The starting design is an antibody Fv modelled against a DUF6922 domain-containing protein from Bacteroidota.

Target sequence: MEAAAEKSADNIATIFPKELFWDVNPSHLDVQEDKDLIIPRALYATTESTFTSDIMRLERLYKRTEIVKELKSTKERISNMVCTMVAKRYQIKHFSRY

Starting design: VH: QVQLQESGPGLVKPSETLSLTCTVSGFSVTDYALHWVRQAPGKGLEWLGVIITDGGTAYNTPFTSRLTISVDTSKNQFSLKLSSVTAADTAVYYCARMNRYALDHWGQGTLVTVSS VL: EIVLTQSPDFQSVTPKEKVTITCRASQSIGISLHWYQQKPDQSPKLLIKHAPILESGIPSRFSGSGSGTDFTLTINSLEAEDAATYYCQQELNKRVTFGQGTKLEIK

Backbone model:
């Protein structure tokens, strides 16, 4: 059970909707090495109504400092609305992507 | 050294099926979404379709009834079949890899002529 | 279907000049817009991804900007080797479309 749970926790394809990763194989993503892709993709389709569940799913894998770092530096598509909601949730200075 | 190479017949008769294969190296066909794009002589780029890493496909609307894209993981290849071709299907055909939603590597292209 | 419309279709340009090519999307695509260069008898080559992000190995005279529906590709000091056709591309909903192309020729 622990090996299966660790495998399941590390398998991006089982944690996140596959629609977020249609350009690459999410089963081959590594939680640590690919966090610059995974973190922004986890919030790619996020709306005001889905934000809490979407960010909590991401927080099970990453600390808030990692999430903020990757969102500030990402070259992936992420909305300024998501940046605002993250800044509010973490009580940090507002930031934007574009 | 990421590479893609198209291969197949350069001449196809009208009403027959156009078949092309893209052989890739430097990556596995199971790791990236893979696209076919064509360009008629003197014209712009026209997207045909994609096969994504779970085997799902999406085709450009005019081609949905005639186009099949498939993958052969044992040969590290993916292929295109376009049925019932006409002269309007004469074009250079490209295979391309998508990474981070951009087509970052393209094959050199292969000209297919549809003629009697 | 998301239509990308480029302007101009064709431009004759002088070396060292600044060139601007536009791409307008029929609906908002955020920053999901990419630019390609295609020289005669060659495959397209990725220049810019996600609106302003320059692909590795592309000269810094190329730049991109825009979001939503209006995007630009800029060549800040045109060189003779930049004579080519340029395409914009988007990928929302797993359906790729290209702009019709902008051909640049050197005077």
């Amino acid at each position: 059970m622990e090996a299966a749970a660790e495998k399941s926790a590390d398998n991006i394809a089982t944690i996140f909707p596959k629609e977020l990763f249609w350009d690459v194989n999410p089963s081959h993503l590594d939680v640590q090495e690919d966090k610059d892709l995974i973190i922004p993709r986890a919030l790619y389709a996020t709306t005001e109504s889905t934000f809490t569940s979407d960010i909590m799913r991401l927080e099970r894998l990453y600390k808030r400092t990692e999430i903020v770092k990757e969102l500030k530096s990402t070259k992936e598509r992420i909305s300024n609305m998501v940046c605002t909601m993250v800044a509010k949730r973490y009580q940090i200075k507002h930031f934007s992507r574009y | 050294q990421v590479q893609l190479q198209e291969s197949g017949p350069g001449l196809v008769k009208p009403s027959e099926t156009l078949s092309l294969t893209c052989t890739v190296s430097g990556f596995s066909v199971t790791d990236y979404a893979l696209h076919w794009v064509r360009q008629a002589p003197g014209k712009g780029l026209e997207w045909l379709g994609v096969i994504i890493t779970d085997g799902g496909t999406a085709y450009n609307t005019p081609f949905t009834s005639r186009l099949t894209i498939s993958v052969d993981t044992s040969k590290n290849q993916f292929s295109l079949k376009l049925s019932s071709v006409t002269a309007a299907d004469t074009a250079v055909y490209y295979c391309a890899r998508m990474n981070r939603y951009a087509l970052d590597h393209w094959g050199q292209g292969t000209l297919v002529t549809v003629s009697s | 279907e998301i239509v990308l419309t480029q302007s101009p279709d064709f431009q004759s340009v002088t070396p060292k000049e600044k060139v601007t090519i536009t791409c307008r999307a029929s609906q908002s695509i955020g920053i999901s817009l990419h630019w390609y260069q295609q020289k005669p008898d060659q495959s397209p080559k990725l220049l810019i991804k996600h609106a302003p992000i320059l692909e590795s190995g592309i000269p810094s005279r190329f730049s991109g900007s825009g979001s939503g529906t209006d995007f630009t590709l800029t060549i800040n000091s045109l060189e003779a080797e930049d004579a080519a056709t340029y395409y914009c591309q988007q990928e929302l909903n797993k359906r790729v479309t290209f702009g019709q192309g902008t051909k640049l020729e050197i005077k």

Nothing here is measured: the structures are predictions, and each effect on binding reflects how a model judges the interface. Numbering is sequential along each chain.

The heavy chain lies along the target loop from Trp22 to Asn25. Heavy-chain Ala33, Met98 and Tyr101 gather around target Trp22 and Asp23, while heavy-chain Arg100 forms salt bridges with target Asp36 and Glu76. The light chain also meets Trp22 and reaches target Lys75, Arg77 and Tyr98. Each variant is built on the best design so far and compared with it.

What happens with heavy-chain Thr30 to Ser and light-chain Leu92 to Ile?

The variant ranks about the same, so neither edit is kept. Serine preserves the hydrogen bond to target Asn25, which comes from the binder's backbone. Isoleucine gives up leucine's contact with target Arg77 at no evident net cost.

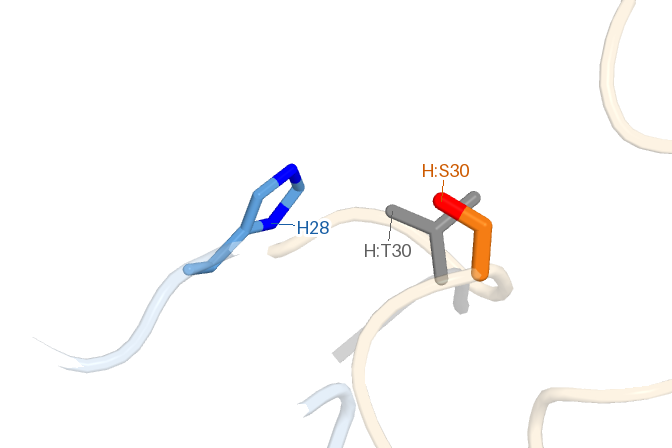
Heavy-chain Thr30 to Ser near target His28, with the old side chain gray, the new one orange and the target blue. These views use one predicted model apiece and draw its polar contacts as dashes; some don't hold up in repeat predictions, and the text doesn't count them.

How do heavy-chain Thr53 to Gln and light-chain Gly30 to Glu fare?

Predicted binding hardly changes, and the starting design stays. Glutamine trades threonine's contact with target Val24 for a hydrogen bond to the backbone of target Phe21. Glutamate, like the glycine before it, only grazes target Arg77, so the opposite charges form no salt bridge.

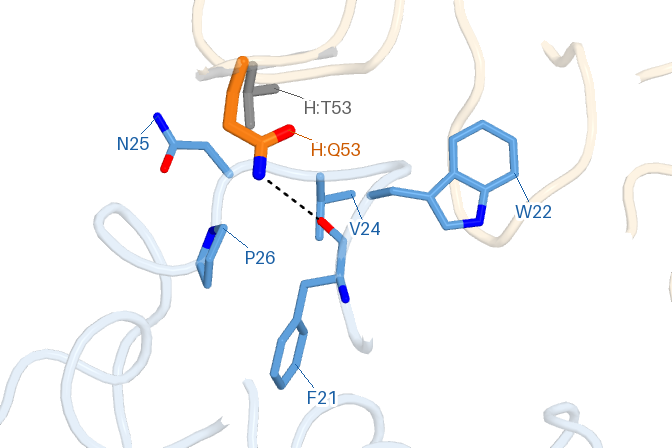
Heavy-chain Thr53 to Gln beside target Phe21, Val24 and Asn25.

What about light-chain Ser32 to His with light-chain Lys94 to Gly?

This is a far poorer predicted binder and is set aside. Ser32 hydrogen-bonds to target Arg77, and Lys94 rests against target Trp22. The model cannot place the variant reliably, so crowding by histidine and lost cover on the tryptophan are only possible causes.

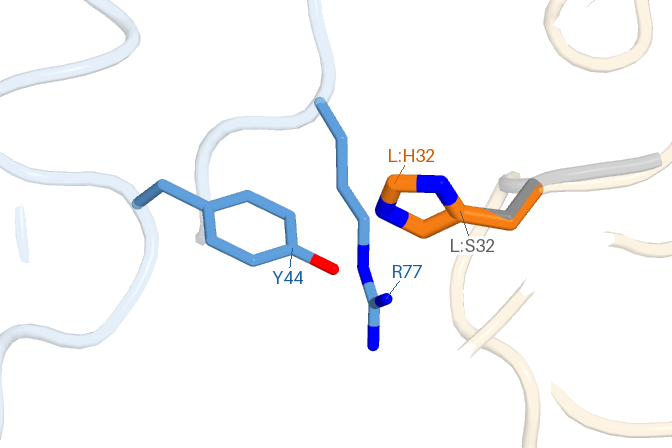
Light-chain Ser32 to His, laid onto the earlier pose, with target Tyr44 and Arg77.

What does heavy-chain Val50 to Lys do?

By the model, it makes binding far less likely, and valine stays. Val50 sits at the fringe of target Trp22, and with lysine no dependable complex emerges. A long, charged side chain may be hard to bury beside that ring.

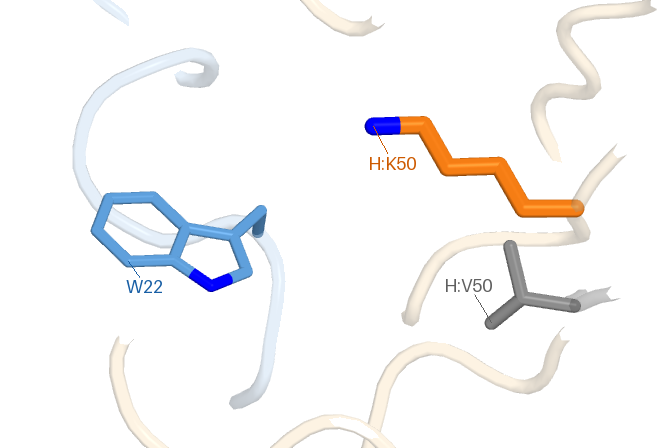
Heavy-chain Val50 to Lys next to target Trp22.

How does heavy-chain Ala33 to Arg with heavy-chain Tyr101 to His compare?

It ranks far lower and is dropped. Both original residues lie against target Trp22 and hydrogen-bond to target Asp23 through their backbones. The new arrangement is uncertain; arginine may not fit alanine's space, but either edit could be responsible.

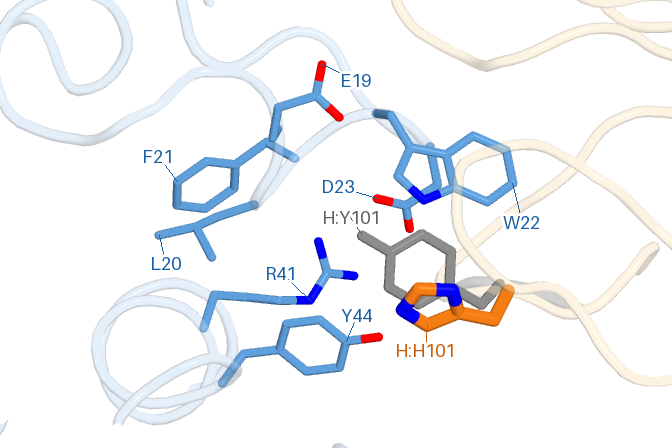
Heavy-chain Tyr101 to His, laid onto the earlier pose, with target Trp22, Asp23 and Arg41.

And heavy-chain Ala33 to Asp, on its own?

The edit is computed to be strongly unfavorable, so alanine remains. There is no trustworthy pose to inspect, but aspartate would put a larger, negative group against target Trp22 and Asp23. This position probably needs to be small and uncharged.

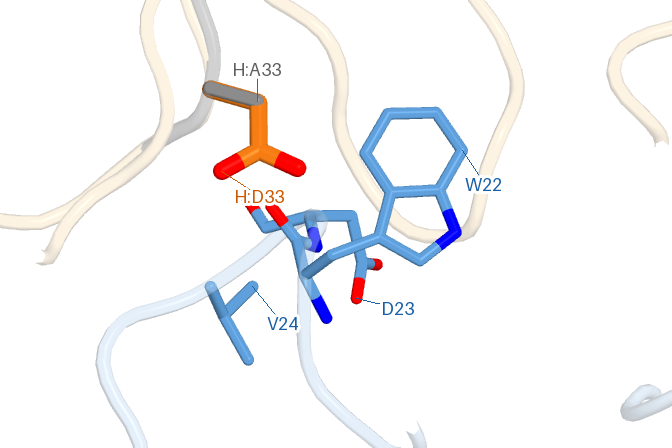
Heavy-chain Ala33 to Asp, laid onto the earlier pose, with target Trp22, Asp23 and Val24.

What follows from heavy-chain Ile52 to Leu and heavy-chain Tyr101 to Trp?

The ranking is about level, and neither is adopted. Leucine touches target Trp22 as isoleucine does. Tryptophan loses tyrosine's hydrogen bonds to target Leu20 and Arg41, but keeps its packing and reaches target Arg77, suggesting that another large aromatic ring can serve.

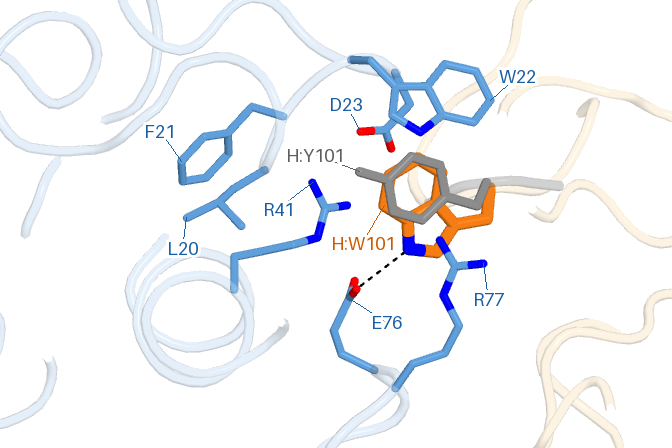
Heavy-chain Tyr101 to Trp among target Trp22, Asp23, Arg41 and Arg77.

What if heavy-chain Asn99 to Asp accompanies heavy-chain Tyr101 to Arg?

The result is a poorer predicted binder and is discarded. Asn99 makes little contact, whereas Tyr101 lies against target Trp22, Asp23 and Arg41. Arginine might be repelled by Arg41, though the variant's placement is too uncertain to confirm this.

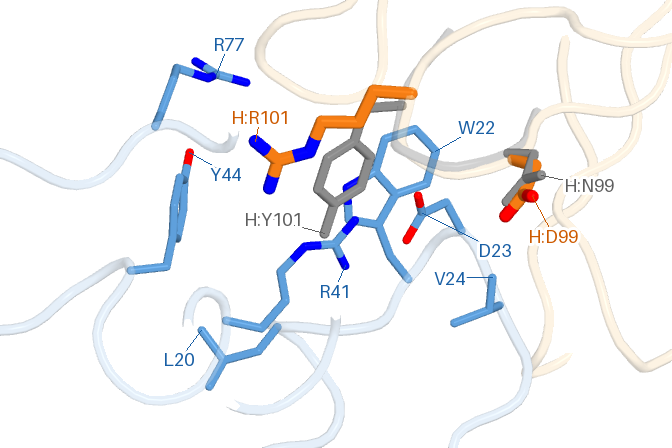
Heavy-chain Tyr101 to Arg and Asn99 to Asp, with target Trp22, Asp23, Val24 and Arg41.

How do heavy-chain Arg100 to Leu and light-chain Ile31 to Tyr turn out?

Together they rank lower and are left behind. Leucine cannot replace arginine's salt bridges to target Asp36 and Glu76, and tyrosine adds bulk where Ile31 meets target Arg77 and Tyr98. The model settles on no clear complex, and the effects cannot be separated.

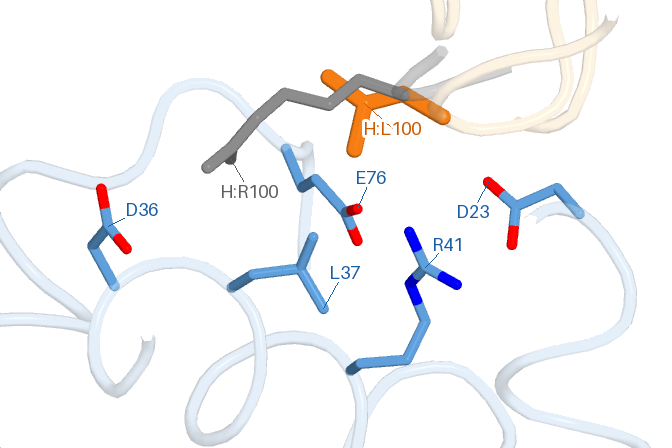
Heavy-chain Arg100 to Leu near target Asp36, Leu37 and Glu76.

What comes of heavy-chain Thr53 to Val with light-chain Lys94 to Arg?

The pair is computed to be roughly neutral and is not retained. Valine keeps threonine's contacts and adds packing and a backbone hydrogen bond with target Trp22. Arginine covers that tryptophan much as lysine does.

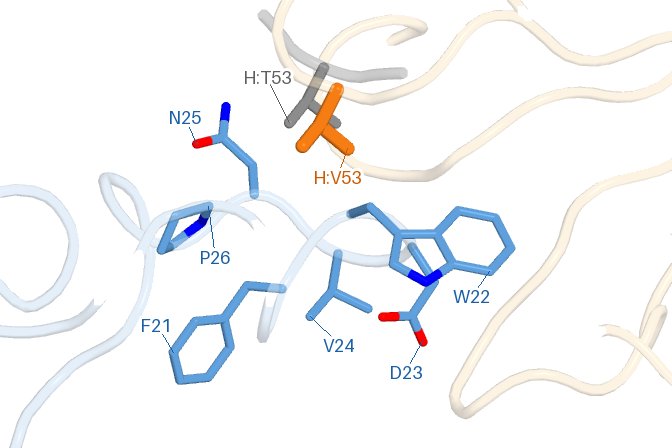
Heavy-chain Thr53 to Val along target Phe21 through Pro26.

What is the effect of heavy-chain Ile52 to Ala?

It ranks higher, giving a new best design so far. Alanine still touches target Trp22, and neighboring heavy-chain Thr53 gains hydrogen bonds to the backbone of target Phe21 and Trp22. The smaller side chain seems to let the loop settle closer than isoleucine or leucine allows.

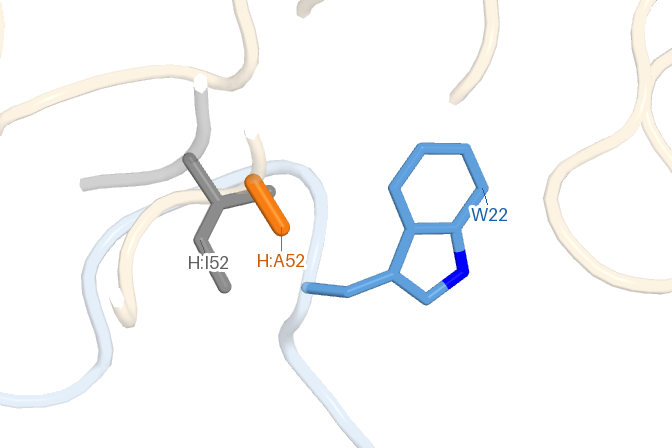
Heavy-chain Ile52 to Ala beside target Trp22.

What is the effect of heavy-chain Tyr32 to Ala?

This variant is less likely to bind, by the model, so tyrosine stays. Its ring leans on target Val24, whereas alanine only brushes target Asp23. Heavy-chain Thr30 and Asp31 also lose their backbone hydrogen bonds to target Asn25. Other bonds form, but the ring appears to help align this loop.

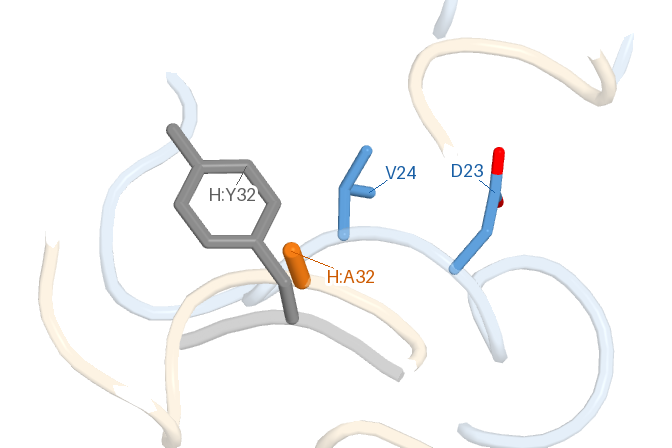
Heavy-chain Tyr32 to Ala with target Asp23 and Val24.

How do light-chain Ser32 to Gln and light-chain Ile53 to Thr compare?

They make a better predicted binder, and both carry forward. Ser32 by now scarcely reaches target Arg77; the longer glutamine lies against it and hydrogen-bonds to the backbone of target Lys75. Threonine largely gives up isoleucine's contact with Lys75. Among other shifts, the backbone of light-chain Ile29 gains a bond to Arg77, while heavy-chain Tyr101 loses its bond to target Arg41. Glutamine's reach is a plausible explanation, but it is not tested alone.

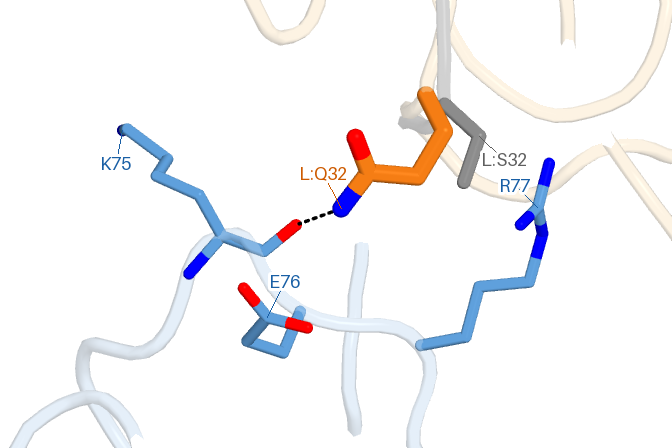
Light-chain Ser32 to Gln with target Lys75, Glu76 and Arg77.

What about light-chain Ile31 to Gly with light-chain Pro52 to Asp?

The pair is computed to be favorable and joins the best design so far. Glycine surrenders isoleucine's packing against target Lys75, while aspartate forms a salt bridge with that lysine, which proline hardly contacts. The backbone of light-chain His50 also gains a hydrogen bond to it. Polar partners may suit Lys75 better than a hydrophobic neighbor, though the credit belongs to the pair.

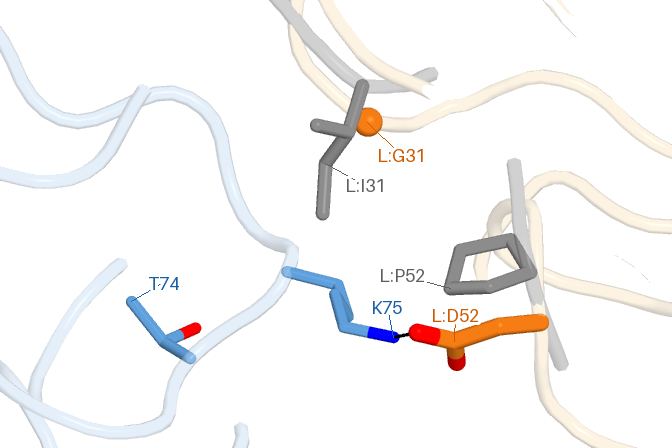
Light-chain Ile31 to Gly and Pro52 to Asp near target Thr74 and Lys75.

What happens with heavy-chain Met98 to Asp and light-chain Gln32 to Leu?

The variant ranks lower and is rejected. In place of methionine's packing against target Trp22 and Asp23, aspartate brings a like charge close to Asp23, and heavy-chain Tyr101 loses its backbone bond there. Leucine touches target Lys75 and Arg77 but cannot make glutamine's hydrogen bond. Either edit could contribute.

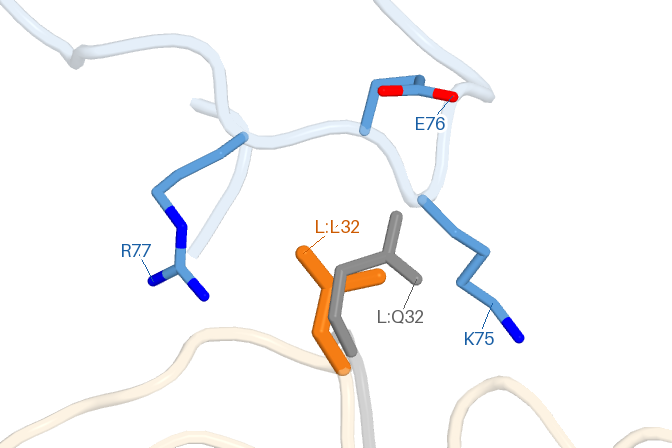
Light-chain Gln32 to Leu with target Lys75, Glu76 and Arg77.

How do light-chain Glu91 to His and light-chain Lys94 to Glu fare?

They are computed to be unfavorable, and neither is kept. Both positions still touch target Trp22, but the salt bridge from Glu91 to target Arg77 gives way to a backbone hydrogen bond, and light-chain Leu92 loses contact with that arginine. The missing charge pair may matter, as may the charge reversal at position 94.

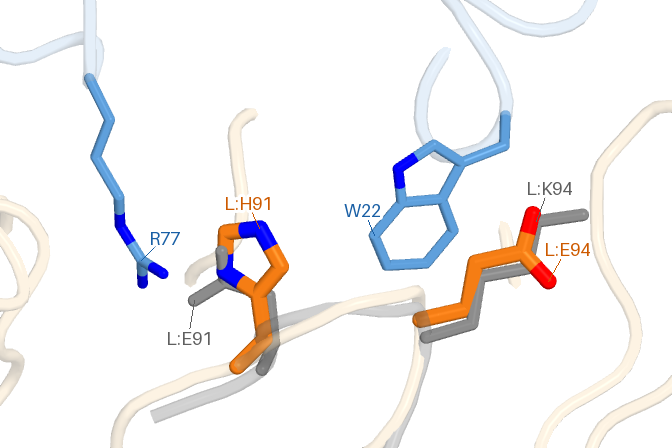
Light-chain Glu91 to His and Lys94 to Glu with target Trp22 and Arg77.

What does light-chain Gln32 to Asp do?

It yields a poorer predicted binder, so glutamine remains. Aspartate gains a salt bridge with target Arg77 but loses the bond to the backbone of target Lys75, probably because it is shorter. Heavy-chain Arg100 also loses a salt bridge with target Asp34, and light-chain Leu92 parts from Arg77. A new charge pair need not repay what it displaces.

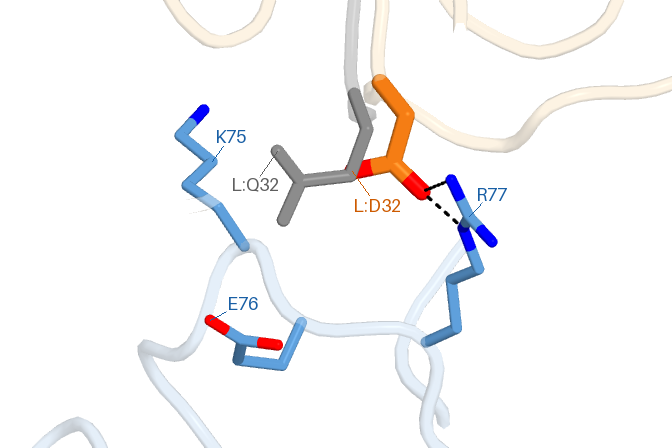
Light-chain Gln32 to Asp with target Lys75, Glu76 and Arg77.

And heavy-chain Asn99 to Asp, by itself?

It ranks about the same and is not taken up. Either residue only skims target Asp23 and Val24. This hints that heavy-chain Tyr101 to Arg is the costly edit in the earlier pairing, although the surrounding design has since changed.

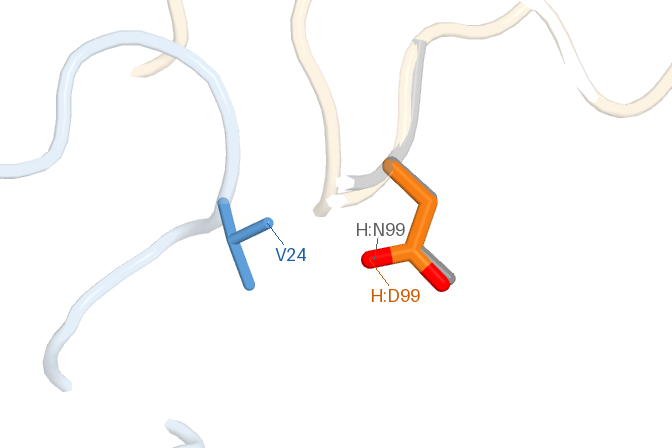
Heavy-chain Asn99 to Asp near target Val24.

Which design ranks highest overall?

It combines heavy-chain Ile52 to Ala with light-chain Ile31 to Gly, Ser32 to Gln, Pro52 to Asp and Ile53 to Thr. It is a far better predicted binder than the start, and its interface is modelled with confidence.

Final design: VH: QVQLQESGPGLVKPSETLSLTCTVSGFSVTDYALHWVRQAPGKGLEWLGVIATDGGTAYNTPFTSRLTISVDTSKNQFSLKLSSVTAADTAVYYCARMNRYALDHWGQGTLVTVSS VL: EIVLTQSPDFQSVTPKEKVTITCRASQSIGGQLHWYQQKPDQSPKLLIKHADTLESGIPSRFSGSGSGTDFTLTINSLEAEDAATYYCQQELNKRVTFGQGTKLEIK

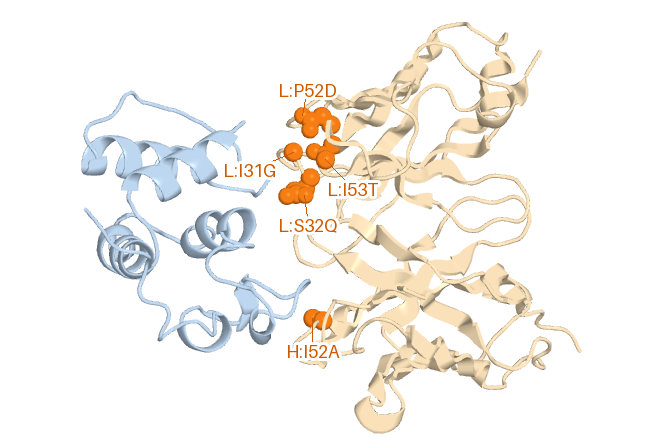
The whole final complex, with the target pale blue, the binder pale orange and side chains that differ from the start as orange spheres.

What does this target want from a binder?

Around target Trp22 through Asn25, the predictions favor a close fit with backbone hydrogen bonds. On the heavy chain, that means small residues at 33 and 52, tyrosine at 32, uncharged packing from Met98 and a large aromatic at 101, with Arg100 facing target Asp34 and Asp36. Around target Lys75 and Arg77, they favor well-placed polar groups from the light chain: Gln32 reaching the target backbone, Asp52 pairing with the lysine and Glu91 with the arginine. Light-chain Lys94 adds cover for Trp22.

The predictions argue against charge at heavy-chain 33 or 50, removing the ring at heavy-chain 32, and shortening light-chain Gln32 to Asp. Less certainly, since the edits come in pairs, they also disfavor an acid at heavy-chain 98, arginine at heavy-chain 101 and giving up the salt bridges of heavy-chain Arg100 or light-chain Glu91.